A nanobody against a bacterial phage-related protein

The starting design is a nanobody that sits against a largely helical face of its target, a phage-related protein from bacteria, with CDR3 reaching across to a neighbouring strand. All structures and outcomes described here are model predictions, and none comes from an experiment.

Target sequence: MKWSITFYNVNVQQEIRSWPVGIHADFLRLVQLLEEFGMDLRMPHSRAMGKGLFELRCKGSEGIGRAFYCTVKGQNIVILHSFIKKTQETPAKELRTAQKRLKEVKNG

Starting design: QVQLQESGGGLVQAGGSLRLSCTTSGFTFSNYWMSWFRQAPGEEREFVGEISGSGGTTRYADSVKGRFTISRDNAKNTFYLQMNSLKTEDTAVYYCARPRLGSVYFYLPEGYDPWGQGTQVTVSS

Structure prediction before any mutation:
């Protein structure tokens, strides 16, 4: 039984499509794992961020990508926000965006 | 209504060239990556290549890399597939497609909507 995965909006979809080739390919691989395992997906592929927020950890020769996601009713996953990691720290702005969208998806 | 229309297909000898066009309407064309797919008889549709909204990035399937080039003209809401050094294996119906909103299935036919009607390319030996 597989999980259904969608993007929060077209901008998230287009950003991930624009990722460098190696990071993009890793995203595609990890989405297949996410479809299979859902909430059971663990490190190194996914990291729990607290309060129902999770981080898909994409990696390629060009660098690192992060895709924040949450689960919703009916074995559905929404990819809320993505970015290419430019530094070792996750910018607070990226986390805040994901947290805001998490609230919107859970409340709406 | 979102519409896509391919043109430029035809019969060509191996080693020859063709240029396909896909004219679009009903959406903000420059915001979207656009893709070419093809379908040989008895096969499923396969990804050929894509181009970013700005045109600054292109990606190709390994089978066509180095022979095919994708470009776009955002003022005309049109993008193109230049096919050089054609092989009989390139014989197929060629489709242009836009990514389906919200889909995570890149490069798979289920990740695209809408599609054009297709244009036949036949490469004779």
């Amino acid at each position: 039984m597989k999980w259904s995965i969608t993007f929060y909006n077209v901008n998230v979809q287009q950003e991930i499509r624009s990722w460098p080739v190696g990071i993009h390919a890793d995203f595609l691989r990890l989405v297949q794992l996410l479809e299979e395992f859902g909430m059971d997906l663990r490190m190194p592929h996914s990291r729990a961020m607290g309060k129902g927020l999770f981080e898909l950890r994409c990696k390629g020769s060009e660098g690192i990508g992060r895709a924040f996601y949450c689960t919703v009713k009916g074995q559905n996953i929404v990819i809320l926000h993505s970015f290419i990691k430019k530094t070792q720290e996750t910018p607070a702005k990226e986390l805040r965006t994901a947290q805001k969208r998490l609230k919107e998806v859970k409340n709406g | 209504q979102v519409q896509l229309q391919e043109s430029g297909g035809g019969l060509v000898q191996a080693g020859g060239s063709l240029r396909l066009s896909c004219t679009t309407s009903g959406f903000t064309f420059s915001n979207y990556w656009m893709s070419w797919f093809r379908q040989a008889p008895g096969e499923e549709r396969e990804f050929v290549g894509e181009i970013s909204g700005s045109g600054g990035t292109t990606r190709y399937a390994d089978s066509v890399k180095g022979r095919f080039t994708i470009s776009r003209d955002n003022a005309k809401n049109t993008f193109y597939l230049q096919m050089n050094s054609l092989k009989t294996e390139d014989t197929a119906v060629y489709y242009c497609a836009r990514p389906r909103l919200g889909s995570v299935y890149f490069y798979l036919p289920e990740g695209y909507d809408p599609w054009g009607q297709g244009t036949q390319v036949t490469v004779s030996s």

Numbering runs sequentially along each chain and follows no antibody scheme. CDR3 supplies most of the interface. The binder's F106 lies among target F7, Q13, I16, R17, H24, F27 and L28, while its V104 covers target I5, T6, F7 and V31. The loop's backbone hydrogen-bonds to target F7 and Q13. Nearby, target R17 forms a salt bridge with the binder's E50 and is also held by its W33, R59, P99 and Y112. Each design is compared with the baseline, the best design so far, which at first is this one.

The first mutation is L101->T in CDR3, where the leucine only grazes target V10 and Q13. It is expected to reduce affinity. The variant cannot be placed reliably on the target, and such light contacts do little to explain the loss, though a beta-branched residue may suit the loop poorly.

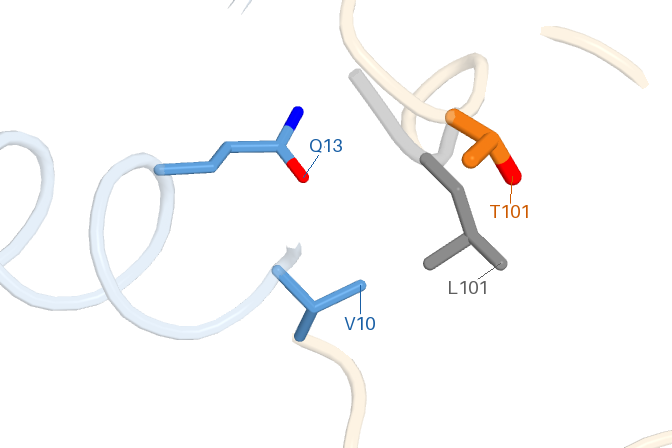
L101->T beside target V10 and Q13, with the old side chain in gray, the new one in orange and target residues in blue. In every panel, a dashed line is a polar contact in that particular model; a bond that most other predictions lack is treated as absent in the text.

In CDR2, R59->Y replaces an arginine that hydrogen-bonds to the backbone of target R17 and W19. Predicted affinity falls. No dependable pose emerges, but a rigid, neutral ring is probably less able to reach backbone carbonyls than a flexible, positively charged side chain.

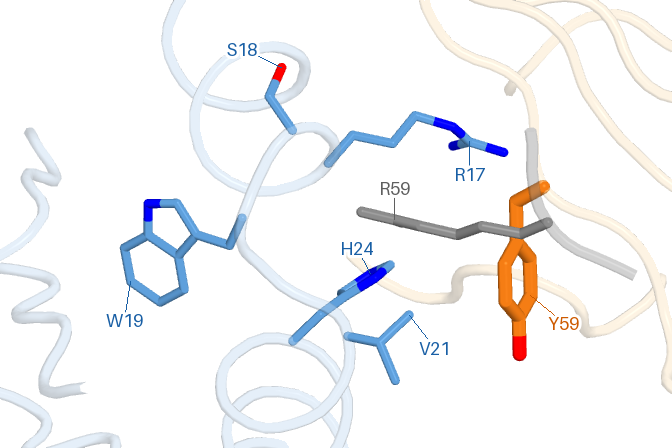
R59->Y with target R17, S18, W19, V21 and H24.

Y107->S changes a CDR3 tyrosine that hydrogen-bonds to target H24 and rests against both H24 and L28. The mutation is expected to reduce affinity. Its contacts are uncertain, although serine is presumably too short to deliver its hydroxyl to the histidine or to cover the leucine.

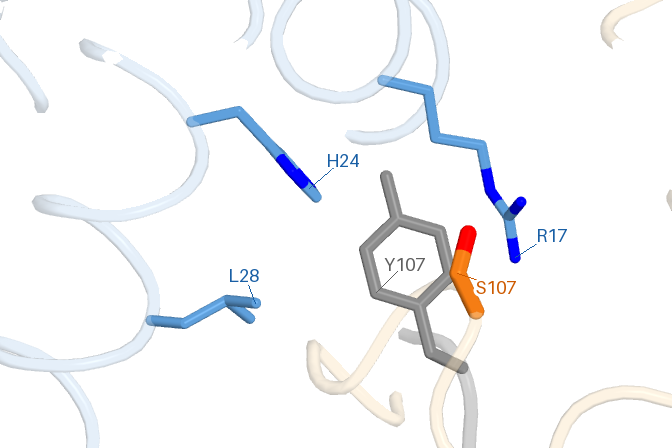
Y107->S with target R17, H24 and L28.

In CDR1, W33->Q exchanges the tryptophan lying against target R17 and S18 for glutamine. This design is predicted to bind more weakly than the baseline. Its placement is unclear, but the likely cost is the broad indole face, which makes a good surface for an arginine to lie along.

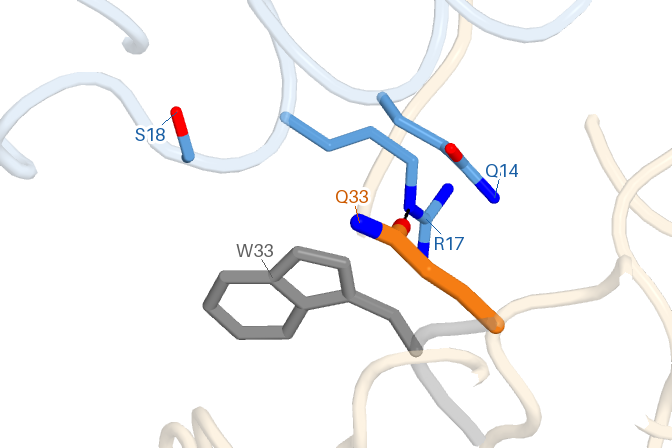
W33->Q with target Q14, R17 and S18.

G102->K adds a side chain to a CDR3 position whose backbone hydrogen-bonds to target Q13 and to the backbone of target F7. It is expected to enhance affinity greatly, and this design becomes the baseline. The lysine keeps the bond to F7, gives up the one to Q13, and lies against target F7 and N9. It probably helps by covering surface that glycine leaves bare, and it may also make the loop less floppy.

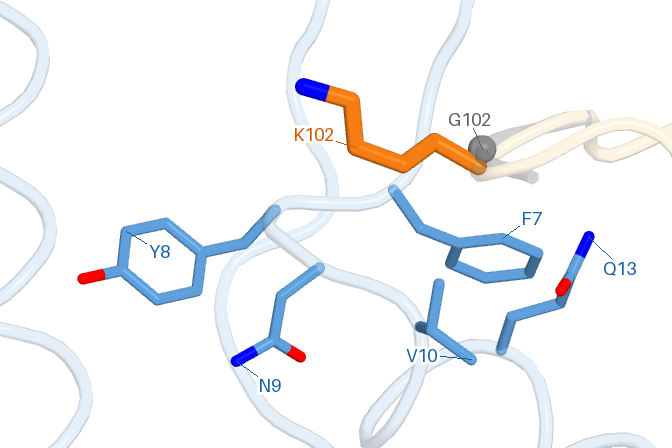
G102->K with target F7, Y8, N9, V10 and Q13.

Next door, S103->T adds a methyl group to a serine that bonds to target Q13 through its backbone. A large loss of affinity is predicted against the new baseline. There is no trustworthy pose to inspect, but branching so close to the main chain could crowd the interface or distort the loop.

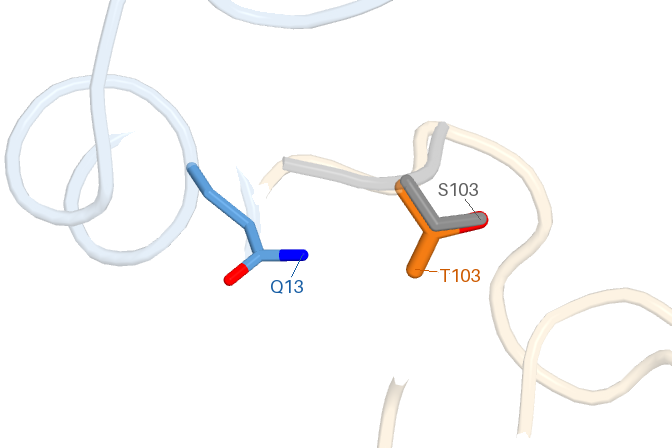
S103->T with target Q13.

K102->E reverses the charge of the lysine that pairs with the backbone of target F7 and touches F7 and N9. This is expected to reduce affinity sharply, so the lysine stays. The glutamate's contacts cannot be assigned. Simply having a side chain here is evidently not enough, and lysine's positive charge, its longer aliphatic stem or both may matter.

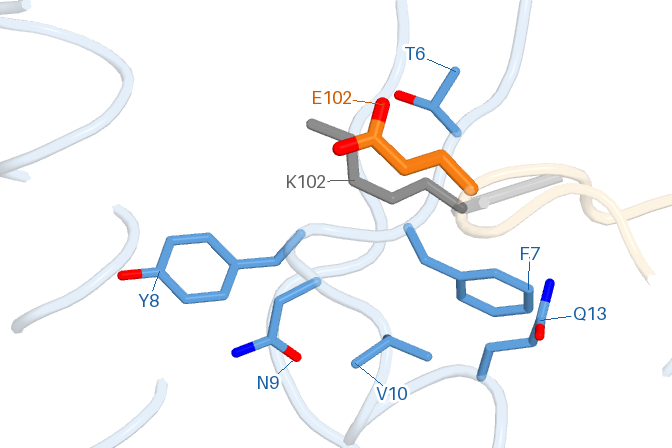
K102->E with target T6, F7, Y8, N9, V10 and Q13.

R59->T puts a small polar residue in place of the arginine that reaches the backbone of target R17 and W19. Computed affinity drops steeply. The complex is poorly defined, but threonine seems too short to span that distance, and it has no charge to attract the carbonyl oxygens.

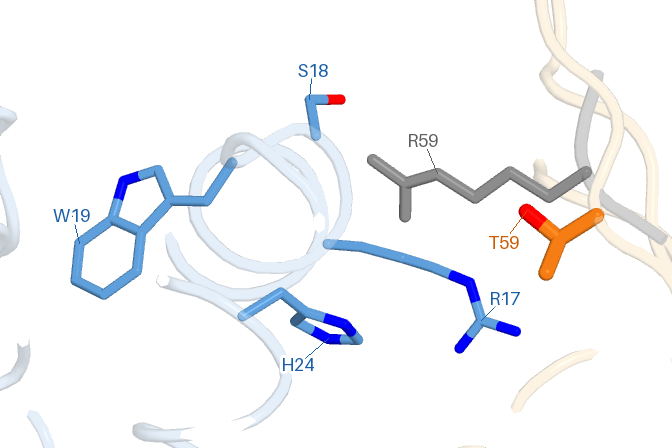
R59->T with target R17, S18, W19 and H24.

T57->I alters a CDR2 threonine that has no consistent contact with the target. The mutation is expected to enhance affinity and is carried forward, making the baseline T57->I/G102->K. The isoleucine just brushes target S18. A little more nonpolar surface at the rim may help, though so slight a contact is an incomplete explanation.

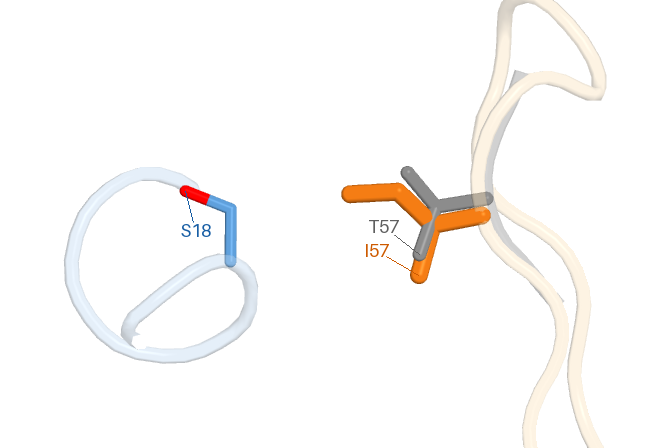
T57->I with target S18.

Back in CDR3, Y105->T replaces a tyrosine that leans on target E35 and hydrogen-bonds to it. The prediction is for reduced affinity. Threonine makes no lasting contact with the target, and the binder's F106 loses touch with target Q13 and I16, although the backbone of its K102 picks up a bond to Q13. The shorter side chain apparently cannot reach E35, which may let the loop settle differently.

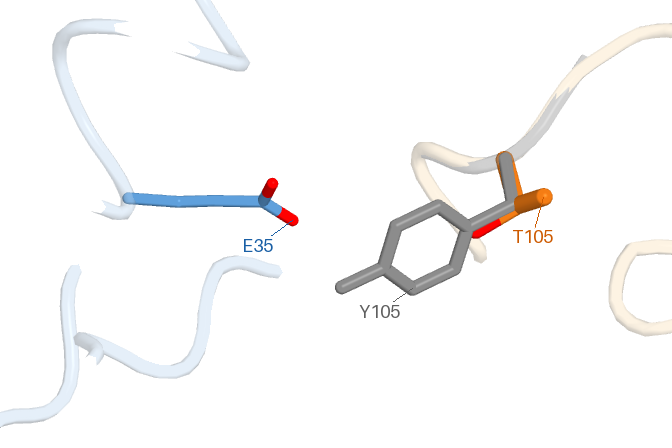
Y105->T with target E35.

Y107->D puts a carboxylate where the tyrosine bonds to target H24 and covers H24 and L28. Affinity is expected to be much reduced. The aspartate keeps only a glancing contact with L28. Elsewhere the binder's R59 meets target H24 and its L101 backbone bonds to target Q13, while its K102 leaves target N9. Together with the serine result, this suggests that the site needs the ring's reach and surface, which a small polar group cannot supply.

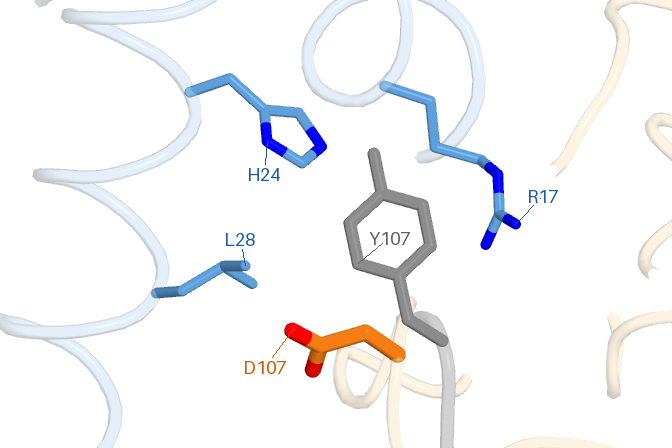
Y107->D with target R17, H24 and L28.

Near the start of CDR3, P99->Y replaces a proline that sits against target R17. The modelled affinity is far lower. The tyrosine's position is unresolved, but it may be too bulky for the space beside R17, and the loop may also miss the backbone restraint that proline provides.

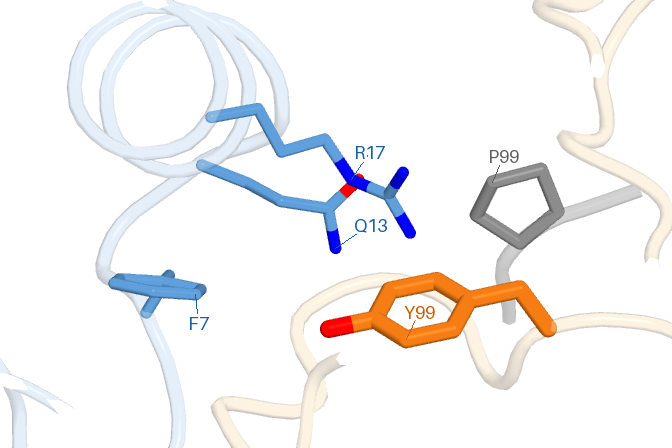
P99->Y with target F7, Q13 and R17.

Y105->R offers target E35 an arginine instead of the tyrosine that touches and hydrogen-bonds to it. Affinity is expected to stay about the same, and the baseline keeps its tyrosine. The arginine forms a salt bridge with E35. Either long hydrogen-bond donor seems to serve where threonine does not, and the benefit of pairing charges may be offset by the cost of stripping water from them.

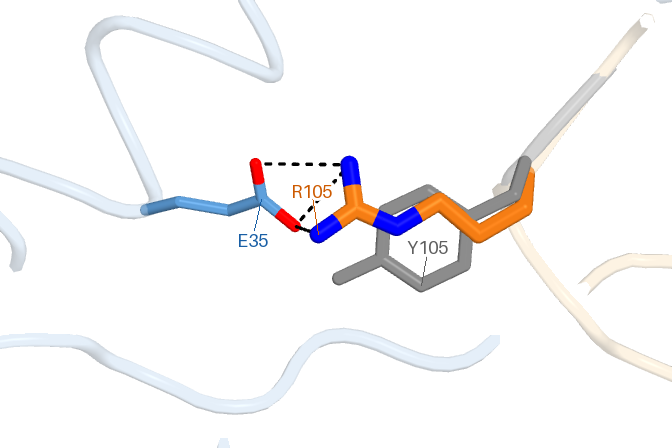
Y105->R with target E35.

R59->K swaps one basic residue for another at the position that bonds to the backbone of target R17 and W19. It is expected to enhance affinity, so the baseline becomes T57->I/R59->K/G102->K. Lysine keeps the bond to R17 but not the one to W19, and the binder's Y32 regains the contact with target V10 that it has in the starting design. Given the tyrosine and threonine results, a long, flexible cation appears to suit this position. The contacts do not show clearly why lysine is preferred to arginine, though its smaller head may allow better seating.

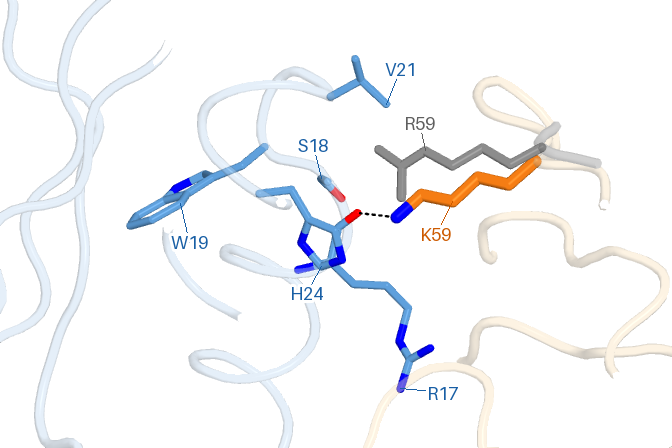
R59->K with target R17, S18, W19, V21 and H24.

L101->N substitutes a polar side chain of similar size for the leucine, which in this baseline rests on target V10. A large reduction in affinity is predicted. Asparagine still touches V10, so the contacts alone do not account for it. As threonine also fares poorly here, the likely need is for a properly hydrophobic partner for the valine.

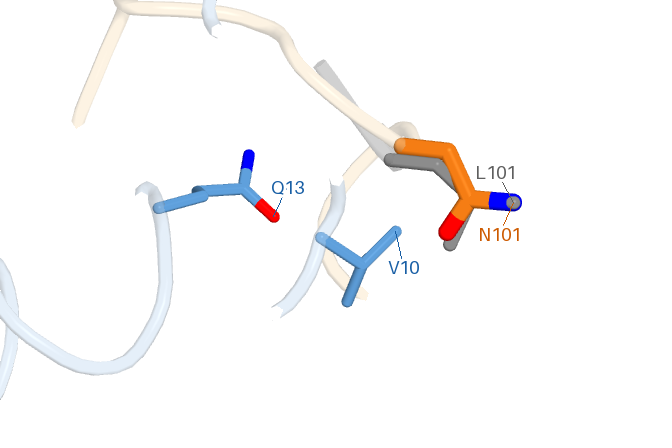
L101->N with target V10 and Q13.

S103->L brings a larger, nonpolar side chain to the position whose backbone bonds to target Q13. It is expected to reduce affinity substantially. The variant has no well-defined binding mode. Although hydrophobic target residues lie nearby, there is probably too little room for leucine, as there seems to be for threonine.

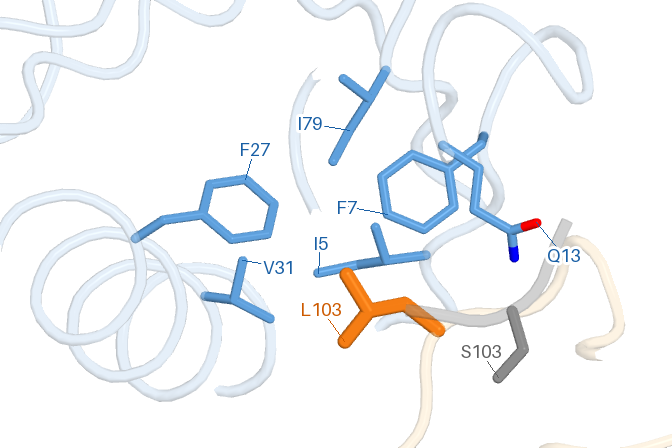
S103->L with target I5, F7, Q13, F27, V31 and I79.

Toward the end of CDR3, Y112->H changes the tyrosine that hydrogen-bonds to target R17. Predicted binding is far weaker. The new contacts cannot be read with any certainty, but histidine is shorter and probably cannot put an acceptor where the tyrosine hydroxyl sits.

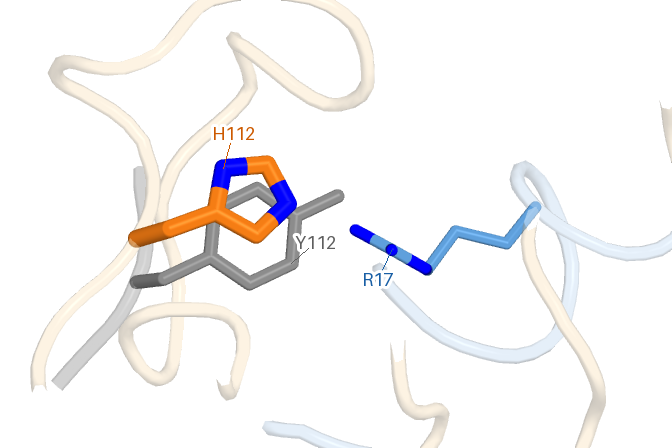
Y112->H with target R17.

W33->Q is now made in the current baseline, where the tryptophan touches target Q14 as well as R17 and S18. Here it is expected to reduce affinity greatly. Again the variant cannot be positioned with confidence, and the mutations carried forward do not appear to make up for the missing aromatic surface.

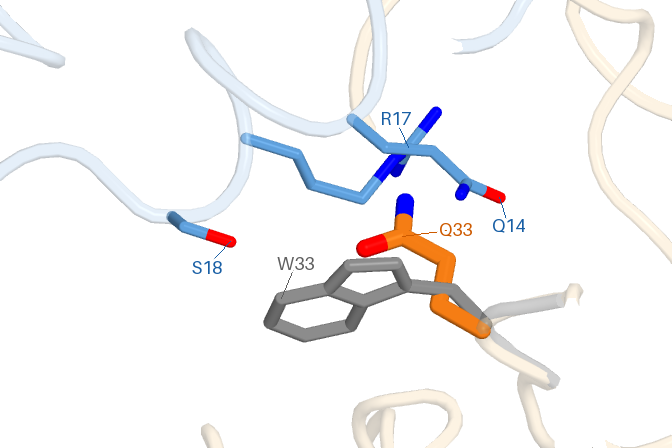
W33->Q, laid onto the earlier design's pose, with target Q14, R17 and S18.

S103->T is also made in this background, where the serine's backbone still bonds to target Q13. Expected affinity falls a long way, leaving the baseline unchanged. The geometry is once more uncertain, but the result fits the idea that this part of the loop has little room beyond a serine.

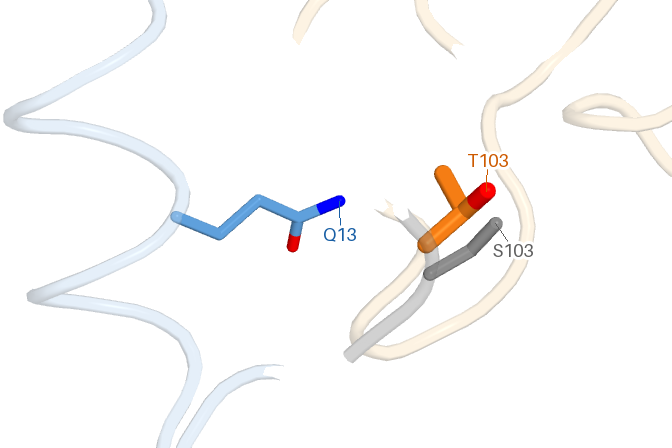
S103->T with target Q13.

The best design of the series is T57->I/R59->K/G102->K. Its interface is modelled with confidence, and its mutations together are expected to enhance affinity greatly over the starting design.

Its sequence is: QVQLQESGGGLVQAGGSLRLSCTTSGFTFSNYWMSWFRQAPGEEREFVGEISGSGGITKYADSVKGRFTISRDNAKNTFYLQMNSLKTEDTAVYYCARPRLKSVYFYLPEGYDPWGQGTQVTVSS

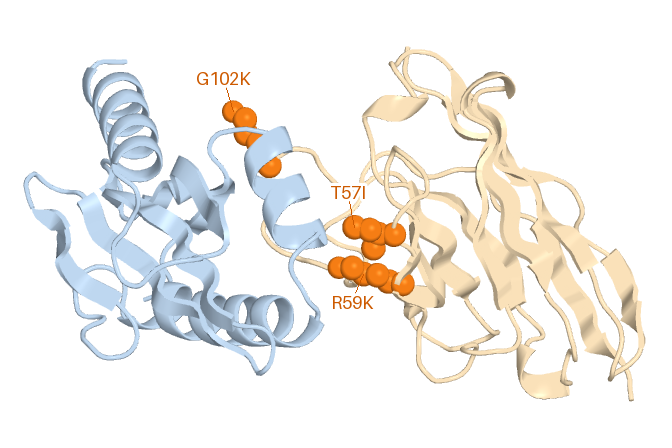
The whole final complex, with the target in pale blue, the binder in pale orange and the side chains from T57->I/R59->K/G102->K as orange spheres.

Against this target, the predictions favor a binder that surrounds target R17 and lays CDR3 across the adjoining hydrophobic patch. Around R17, that means the binder's broad aromatic W33, its compact P99, its hydrogen-bonding Y112, and a long cation at position 59, preferably lysine. The binder's E50 provides the salt bridge and its V104 and F106 cover the patch, although these roles rest on modelled contacts alone, since none of the three is mutated.

Along the rest of CDR3, the predictions favor hydrophobic leucine at 101, lysine at 102, small serine at 103, and tyrosine at 107 against target H24 and L28. Binder position 105 accepts tyrosine or arginine, both able to reach target E35, and isoleucine is preferred to threonine at binder position 57 on the rim. They argue against shortening the binder's side chains at 33, 105, 107 or 112, and against a neutral residue at 59, a polar one at 101, an acidic one at 102 or 107, or added bulk at 99 or 103.